# Exploring an antibody interface on a fructose transporter subunit

The surface this antibody covers is a largely hydrophobic patch of loops and helices, with charged side chains around it. It belongs to the fructose PTS transporter subunit IIB from Tissierellia, and the sequence used may be just one domain of that protein.

Target sequence: MNILAVTSCPLGIVCTNLAKEALEQAAKQANVNIKVETQGIFIENEITSSDIKKAKAVILTNDGPIDGKERFEGLPVIYVSCKDIIQNSLNIIKNIK

Starting antibody Fv: VH: QVQLVQSGAEVKKPGSSVKVSCKASGGSTSNIVIGWVRQAPGQGLEWMGVIIFRNGYTDYPQRFQGRVTITADESTATAYMELRSLRSDDTAVYYCARGVYKGKKSALLDYWGQGTLVTVSS VL: DIQMTQSPSSLSASVGDRVTITCRASDMVFNVLNWYQHKPGEAPKLLIYSANILQTGVPSRFSGSGSGTDFTLTINNLQPEDFATYYCQQGFTSVLSFGGGTKVEIK

Antibody residues are marked HC (heavy chain) or LC (light chain) and numbered sequentially along each chain. Unmarked residues belong to the target. All structures and binding changes described here are computed, not measured in the lab.

In the starting model, the heavy chain covers the target loops around Pro10 and Ile41 and reaches the helix running from Ile13 to Glu21. The light chain meets that helix and another bearing Lys83, Ile86 and Gln87. Each mutant is compared with the parent sequence, meaning the best design up to that point.

## 1. LC Ser94→Leu

LC Ser94, in CDR-L3, only grazes the target loop at Pro10 and Leu11. Swapping it for leucine is predicted to weaken binding sharply, and the parent sequence stays. The mutant cannot be placed reliably on the target, so the cause is uncertain. A larger, branched side chain may fit poorly beside this loop.

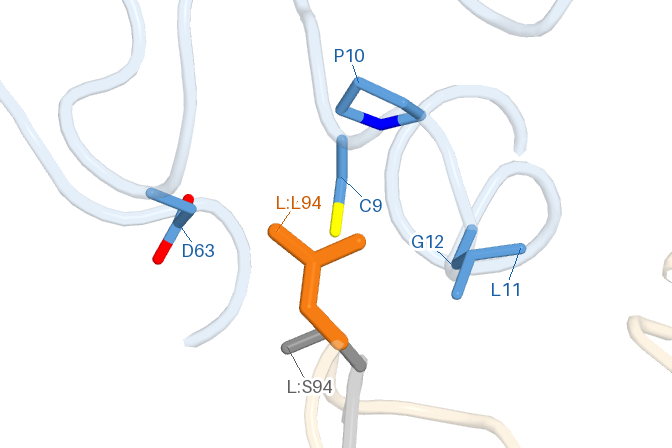
LC Ser94→Leu near Pro10, Leu11 and Gly12, with the old side chain gray, the new one orange and target residues blue. Each close-up shows one of several predicted models, with close polar atoms joined by dashes; the text follows the consensus of the predictions, so the two can differ.

## 2. LC Val32→Thr

LC Val32, in CDR-L1, rests against Val14, and threonine keeps its shape while replacing a methyl group with a hydroxyl. The mutant ranks lower and is dropped. The Val14 contact survives, so the cost in this background may come from bringing a polar group to a nonpolar spot.

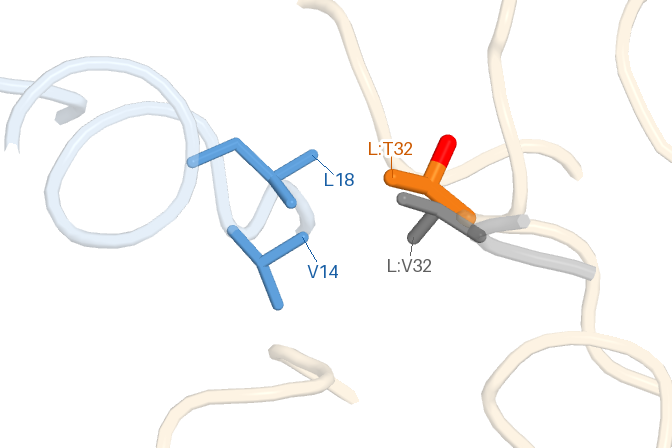
LC Val32→Thr beside Val14 and Leu18.

## 3. LC Leu96→Ile

This swap rearranges the branching of a CDR-L3 side chain that lightly touches Leu11. Predicted binding is essentially unchanged, and the parent sequence is retained. Isoleucine makes the same glancing contact. Elsewhere, HC Lys104 loses its backbone hydrogen bond to Asn17 and its salt bridge with Glu44, at no evident cost.

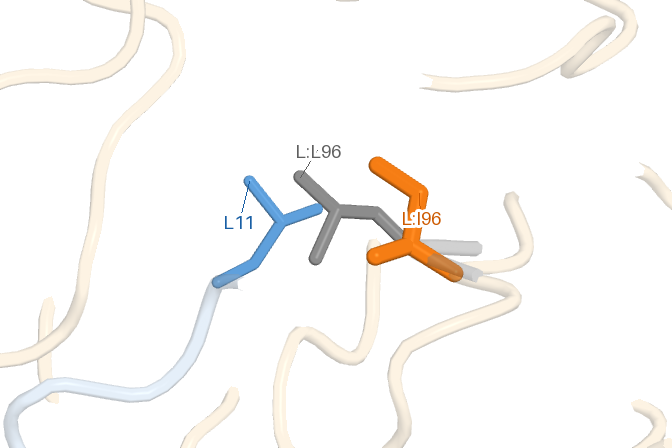
LC Leu96→Ile next to Leu11.

## 4. HC Arg54→Ser and LC Phe92→Asn

HC Arg54, in CDR-H2, hydrogen-bonds to the backbone of Gly40 and Ile41 and forms a salt bridge with Asp67. LC Phe92, in CDR-L3, lies against Cys15 and Ile86. Making both small and polar is predicted to destabilize the complex severely, so neither swap is kept. No dependable binding mode emerges. Uncovering the hydrophobic surface beneath the phenylalanine is a plausible cause, though the swaps are not tested separately.

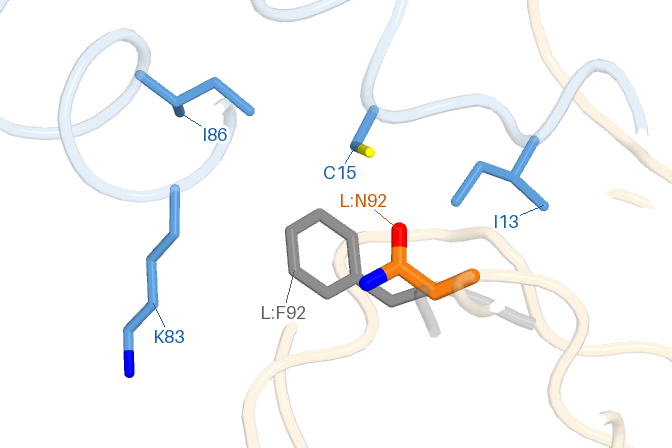
LC Phe92→Asn among Ile13, Cys15, Lys83 and Ile86.

## 5. HC Arg54→Val and HC Val100→Asp

Here valine replaces the arginine that reaches Gly40, Ile41 and Asp67, while aspartate replaces a CDR-H3 valine with no consistent target contact. The pair is predicted to strengthen binding, and this mutant becomes the parent sequence.

Neither new residue engages the target steadily, but HC Lys104 now leans on Ile13. The benefit may be indirect, through the way the loops settle, and cannot be assigned to either swap. The arginine's polar bonds appear dispensable, which turns suspicion in mutant 4 toward LC Phe92→Asn.

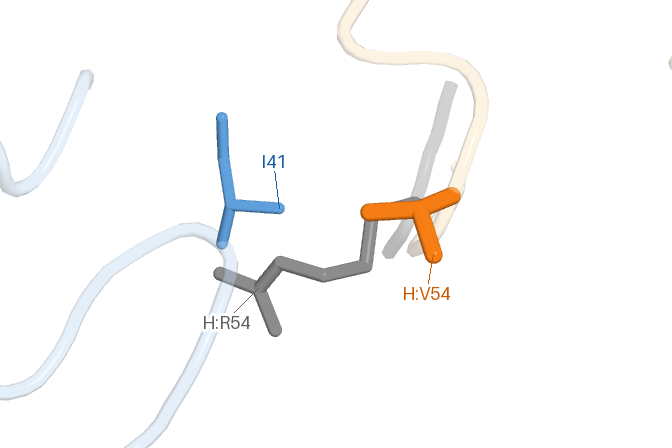
HC Arg54→Val near Ile41, with the old binder laid onto the new pose.

## 6. HC Tyr101→Ser

HC Tyr101, in CDR-H3, sets its ring against Ile13. With serine in its place the design ranks far lower and is discarded. Serine makes no lasting contact, and HC Lys104 also loses touch with Ile13. Since a hydroxyl is still present, the likely loss is the ring's broad cover over a hydrophobic side chain.

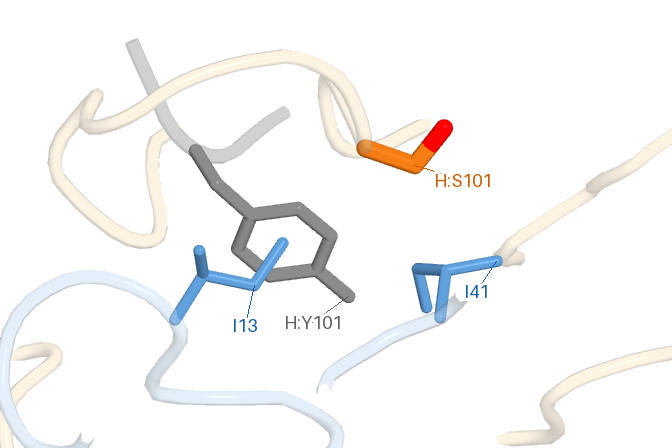
HC Tyr101→Ser near Ile13 and Ile41, with the old binder laid onto the new pose.

## 7. HC Val33→Ile and HC Asp110→Pro

Neither HC Val33 in CDR-H1 nor HC Asp110 in CDR-H3 touches the target consistently in the parent sequence. Swapping both leaves the ranking about level, and they are not carried forward. The isoleucine just reaches Ile13 and Ile41, while the proline stays out of the interface. So faint a contact probably buries too little surface to matter.

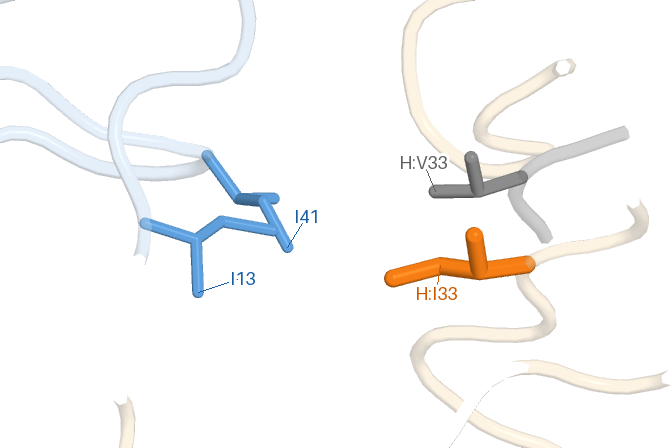
HC Val33→Ile beside Ile13 and Ile41.

## 8. HC Gly99→Ile and LC Val32→Thr

HC Gly99, in CDR-H3, has no regular contact with the target, and LC Val32 still rests against Val14. Together these swaps are predicted to boost binding, and both join the parent sequence.

The isoleucine does not engage the target, and the threonine only skims Val14 and Leu18, but HC Tyr101 gains a contact with Val14. Replacing flexible glycine may steady CDR-H3 and position that ring. The threonine ranked lower on its own in mutant 2, which hints that the isoleucine helps, although it is never tested alone and the background has changed.

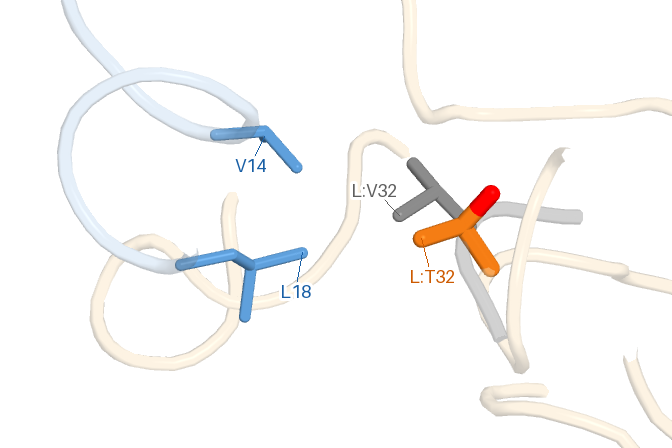
LC Val32→Thr alongside Val14 and Leu18.

## 9. LC Asp27→Glu and LC Ser94→Tyr

LC Asp27, in CDR-L1, forms a salt bridge with Lys83, and LC Ser94 now sits against Leu11. Enlarging both is predicted to diminish binding, so the parent sequence stands.

Glutamate keeps the salt bridge. The tyrosine spreads over Leu11, Gly12 and Ile13 and makes a backbone-to-backbone hydrogen bond with Leu11, while LC Phe92 reaches Lys83. However, HC Tyr101 loses Val14 and LC Met28 loses Lys83. The added bulk may displace contacts worth more than those it creates.

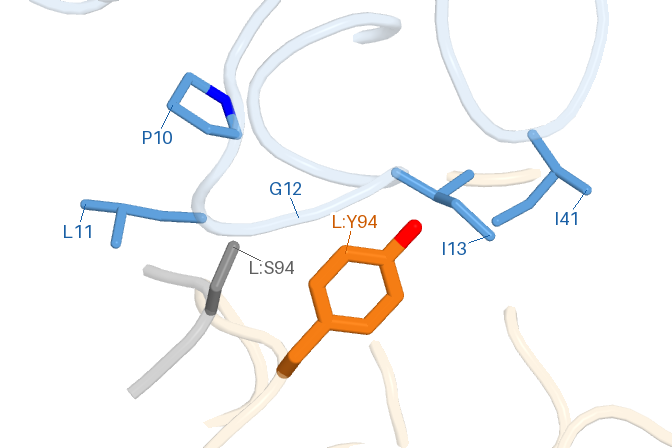
LC Ser94→Tyr along Pro10, Leu11, Gly12 and Ile13.

## 10. HC Ile52→Glu and HC Tyr101→Ile

HC Ile52, in CDR-H2, nestles against Leu11 and Ile41, while HC Tyr101 covers Ile13 and Val14. The double mutant ranks much lower and is set aside. Its position on the target is too uncertain to read contacts from. Either swap could be responsible: glutamate brings a charge to a greasy site, and isoleucine lacks the reach of the ring.

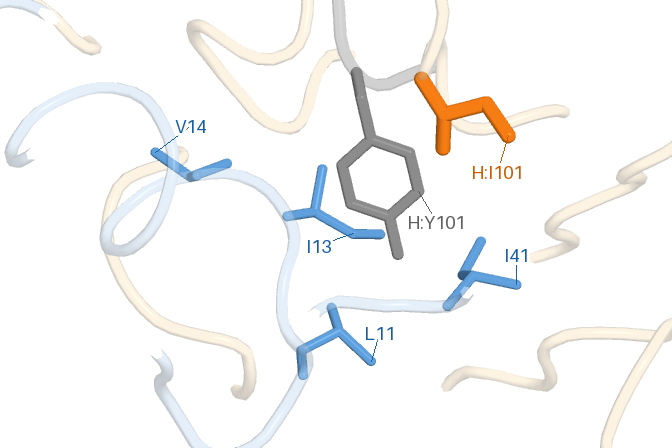
HC Tyr101→Ile near Leu11, Ile13, Val14 and Ile41.

## 11. HC Asp59→Glu and LC Gly91→Asp

HC Asp59, in CDR-H2, brushes Pro10, and LC Gly91, in CDR-L3, brushes Val14. These swaps are predicted to weaken binding and are not adopted.

The glutamate presses more closely on Pro10, which LC Ser94 now also meets, while HC Asn31 gains Phe42 and HC Val50 gains Leu11. The aspartate still only grazes Val14. Meanwhile HC Tyr101 loses Val14, and HC Lys104 loses its hydrogen bond to Asn17. A carboxylate beside hydrophobic Val14 may be the problem, though it is not tested alone.

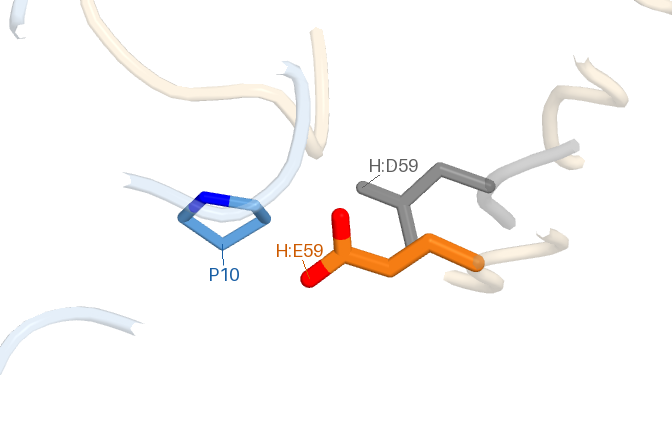
HC Asp59→Glu next to Pro10.

## 12. HC Lys104→Ala and LC Gly91→Ile

HC Lys104, in CDR-H3, lies along Ile13 and Asn17, hydrogen-bonds to Asn17 through its backbone and pairs with Glu44. LC Gly91 just touches Val14. The predicted complex is destabilized by these swaps, so the parent sequence remains.

Alanine retains only the packing against Asn17. The isoleucine meets Val14 more fully, but LC Met28 loses Lys83. Shortening the lysine, crowding the glycine site or both could explain the decline.

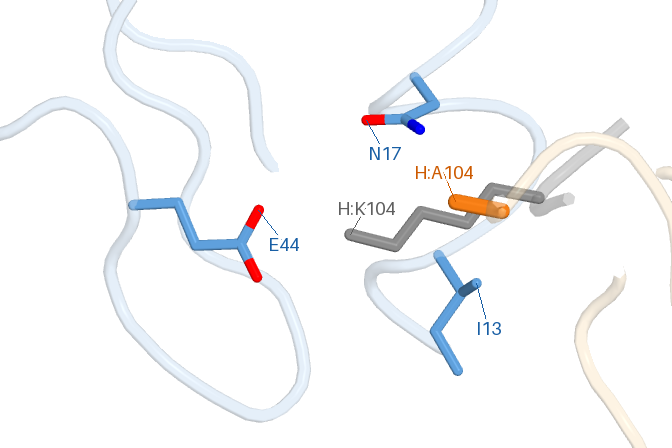
HC Lys104→Ala with Ile13, Asn17 and Glu44.

## 13. LC Gly91→Arg and LC Phe92→His

Of these CDR-L3 neighbors, the glycine skims Val14 and the phenylalanine now spans Cys15, Leu18 and Ile86. Predicted binding is greatly diminished, and the mutant is rejected. It yields no trustworthy arrangement of the complex. A long charged side chain and a smaller, more polar ring both seem ill suited to this hydrophobic surface.

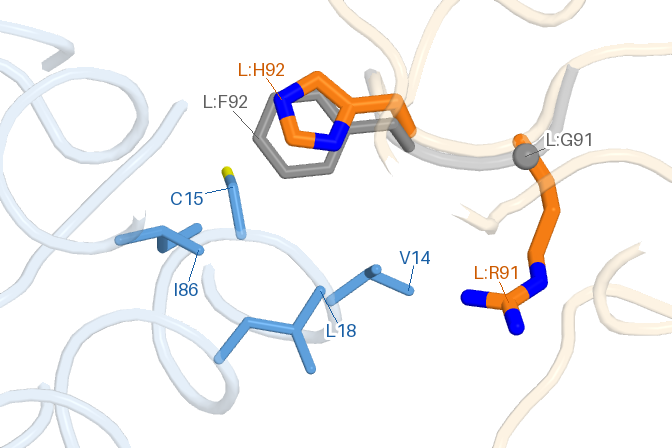
LC Gly91→Arg and LC Phe92→His near Val14, Cys15, Leu18 and Ile86, with the mutant laid onto the earlier design's pose.

## 14. LC Phe30→Leu and LC Gly91→Ile

LC Phe30, in CDR-L1, stretches across Lys83, Ile86 and Gln87, while LC Gly91 has its light contact with Val14. This combination falls far in the ranking and goes no further.

Leucine reaches only Ile86, the isoleucine makes no steady contact, and LC Phe92 loses Leu18 and Ile86. New packing of HC Val50 against Leu11 and LC Thr32 against Val14 does not compensate. The two light-chain phenylalanines may work together to cover Ile86, though the glycine swap could also contribute to the loss.

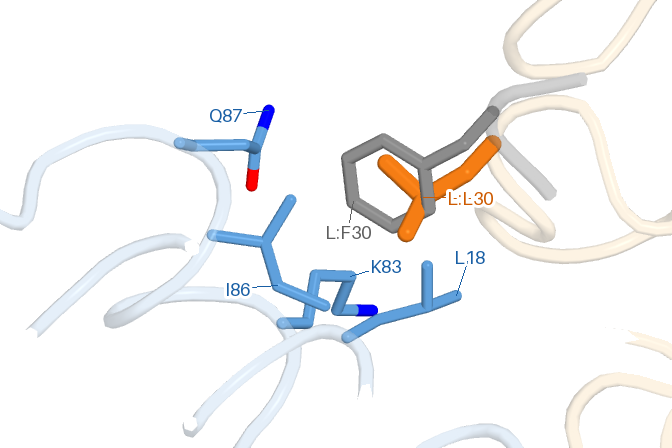
LC Phe30→Leu near Leu18, Lys83, Ile86 and Gln87.

## 15. HC Tyr101→Trp and LC Phe30→Leu

This mutant enlarges the HC ring over Ile13 and Val14 and removes the LC ring over Lys83, Ile86 and Gln87. It is predicted to weaken binding drastically, leaving the parent sequence in place. No convincing complex is modelled. Tryptophan may be too bulky, but the leucine also featured in the steep drop of mutant 14, so the blame cannot be divided.

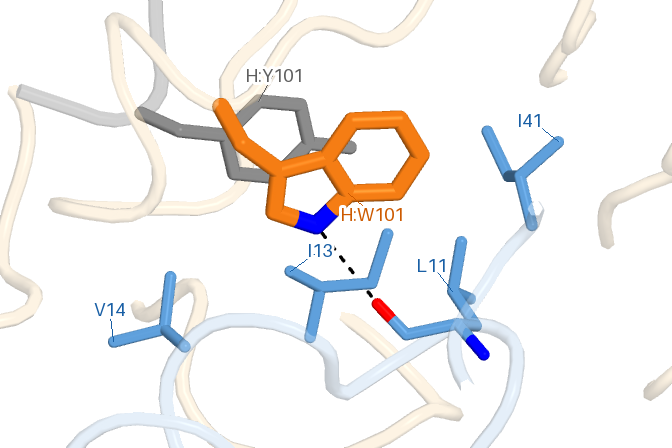
HC Tyr101→Trp near Leu11, Ile13, Val14 and Ile41.

## 16. HC Ser106→Thr

HC Ser106, in CDR-H3, makes slight contact with Val14, and threonine adds a methyl group to it. The mutant ranks higher and takes over as the parent sequence. The Val14 contact remains slight, so the contacts do not explain the gain. Threonine's branched side chain may restrict the loop's motion.

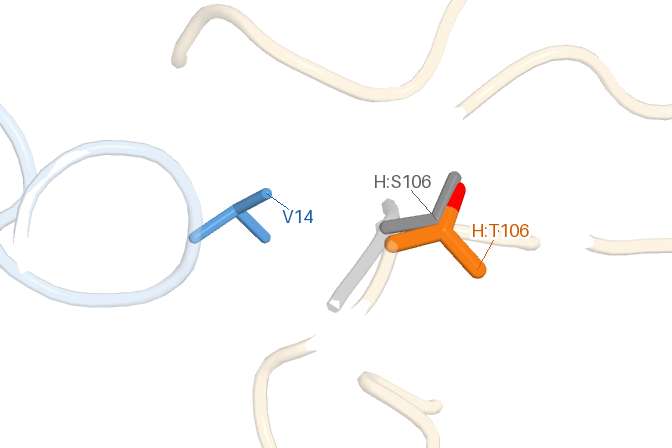
HC Ser106→Thr beside Val14.

## 17. HC Tyr101→Asp and HC Ala107→Leu

HC Tyr101 now covers Leu11, Ile13 and Val14, while HC Ala107, in the same loop, grazes Val14. The swaps are predicted to destabilize the complex greatly, and both are dropped.

Aspartate holds only Ile13, although leucine reaches Leu11 and Val14. HC Tyr57 loses its hydrogen bond to the Pro10 backbone, HC Lys104 its hydrogen bond to Asn17, and HC Lys105 its salt bridge with Glu21. A neighboring leucine apparently cannot make up for a charge in place of the ring.

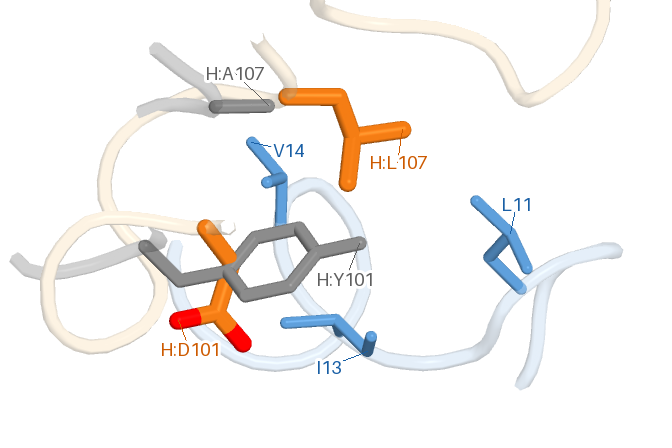
HC Tyr101→Asp and HC Ala107→Leu near Leu11, Ile13 and Val14.

## 18. HC Ser30→Arg and HC Val33→Ile

Neither of these CDR-H1 residues keeps up a contact with the target. Predicted binding hardly moves when they are swapped, so the parent sequence is kept. Arginine finds no steady partner, and isoleucine again only skims Ile13 and Ile41. This loop seems tolerant of both swaps, with little to gain from them.

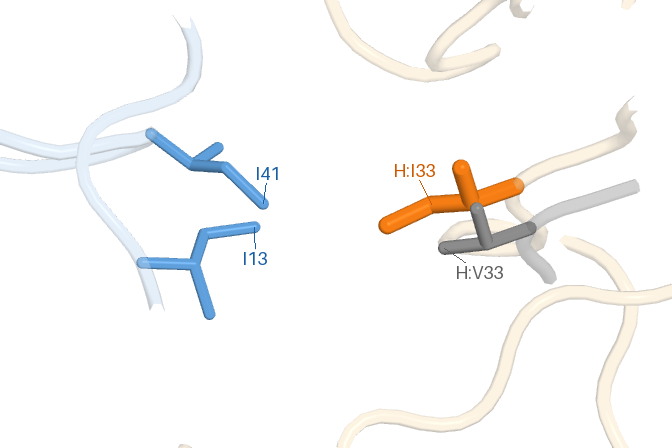
HC Val33→Ile close to Ile13 and Ile41.

## The best design

The best design is mutant 16, which carries HC Arg54→Val, HC Gly99→Ile, HC Val100→Asp, HC Ser106→Thr and LC Val32→Thr. It ranks far higher than the starting antibody, and its interface is predicted with moderate confidence.

Final sequence: VH: QVQLVQSGAEVKKPGSSVKVSCKASGGSTSNIVIGWVRQAPGQGLEWMGVIIFVNGYTDYPQRFQGRVTITADESTATAYMELRSLRSDDTAVYYCARIDYKGKKTALLDYWGQGTLVTVSS VL: DIQMTQSPSSLSASVGDRVTITCRASDMVFNTLNWYQHKPGEAPKLLIYSANILQTGVPSRFSGSGSGTDFTLTINNLQPEDFATYYCQQGFTSVLSFGGGTKVEIK

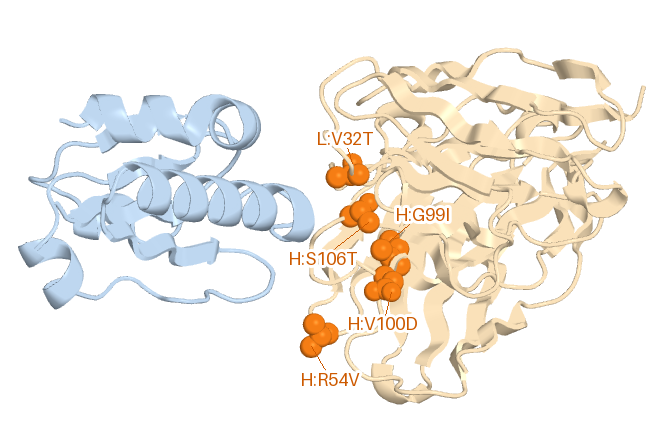
The final complex, with the target pale blue, the binder pale orange and side chains that differ from the start as orange spheres.

## What this target wants

The predictions favor aromatic cover over the hydrophobic patch. HC Tyr101 spans Leu11, Ile13 and Val14, and it has the clearest support because replacing it with serine alone is so costly. LC Phe92 covers Cys15, Leu18 and Ile86, and LC Phe30 covers Lys83, Ile86 and Gln87. Every mutant altering one of these rings ranks far lower, although the phenylalanines are only tested in combinations.

Around the rings, the modelled interface uses nonpolar HC Ile52 against Leu11 and Ile41, HC Tyr57 at Pro10 and Leu11, and LC Met28 along Lys83. Complementary charges line the edge: HC Lys104 with Glu44, HC Lys105 with Glu21 and LC Asp27 with Lys83. Individual salt bridges can be expendable, as mutants 3 and 5 suggest.

The predictions also favor keeping LC Gly91 and LC Ser94 small, and keeping new charges away from Leu11, Ile13 and Val14. Extra contacts are a poor guide when they displace existing ones. The predicted gains come from swaps that touch the target lightly or not at all, each set including one in CDR-H3, which suggests preserving the main contact residues and tuning the positions that support them.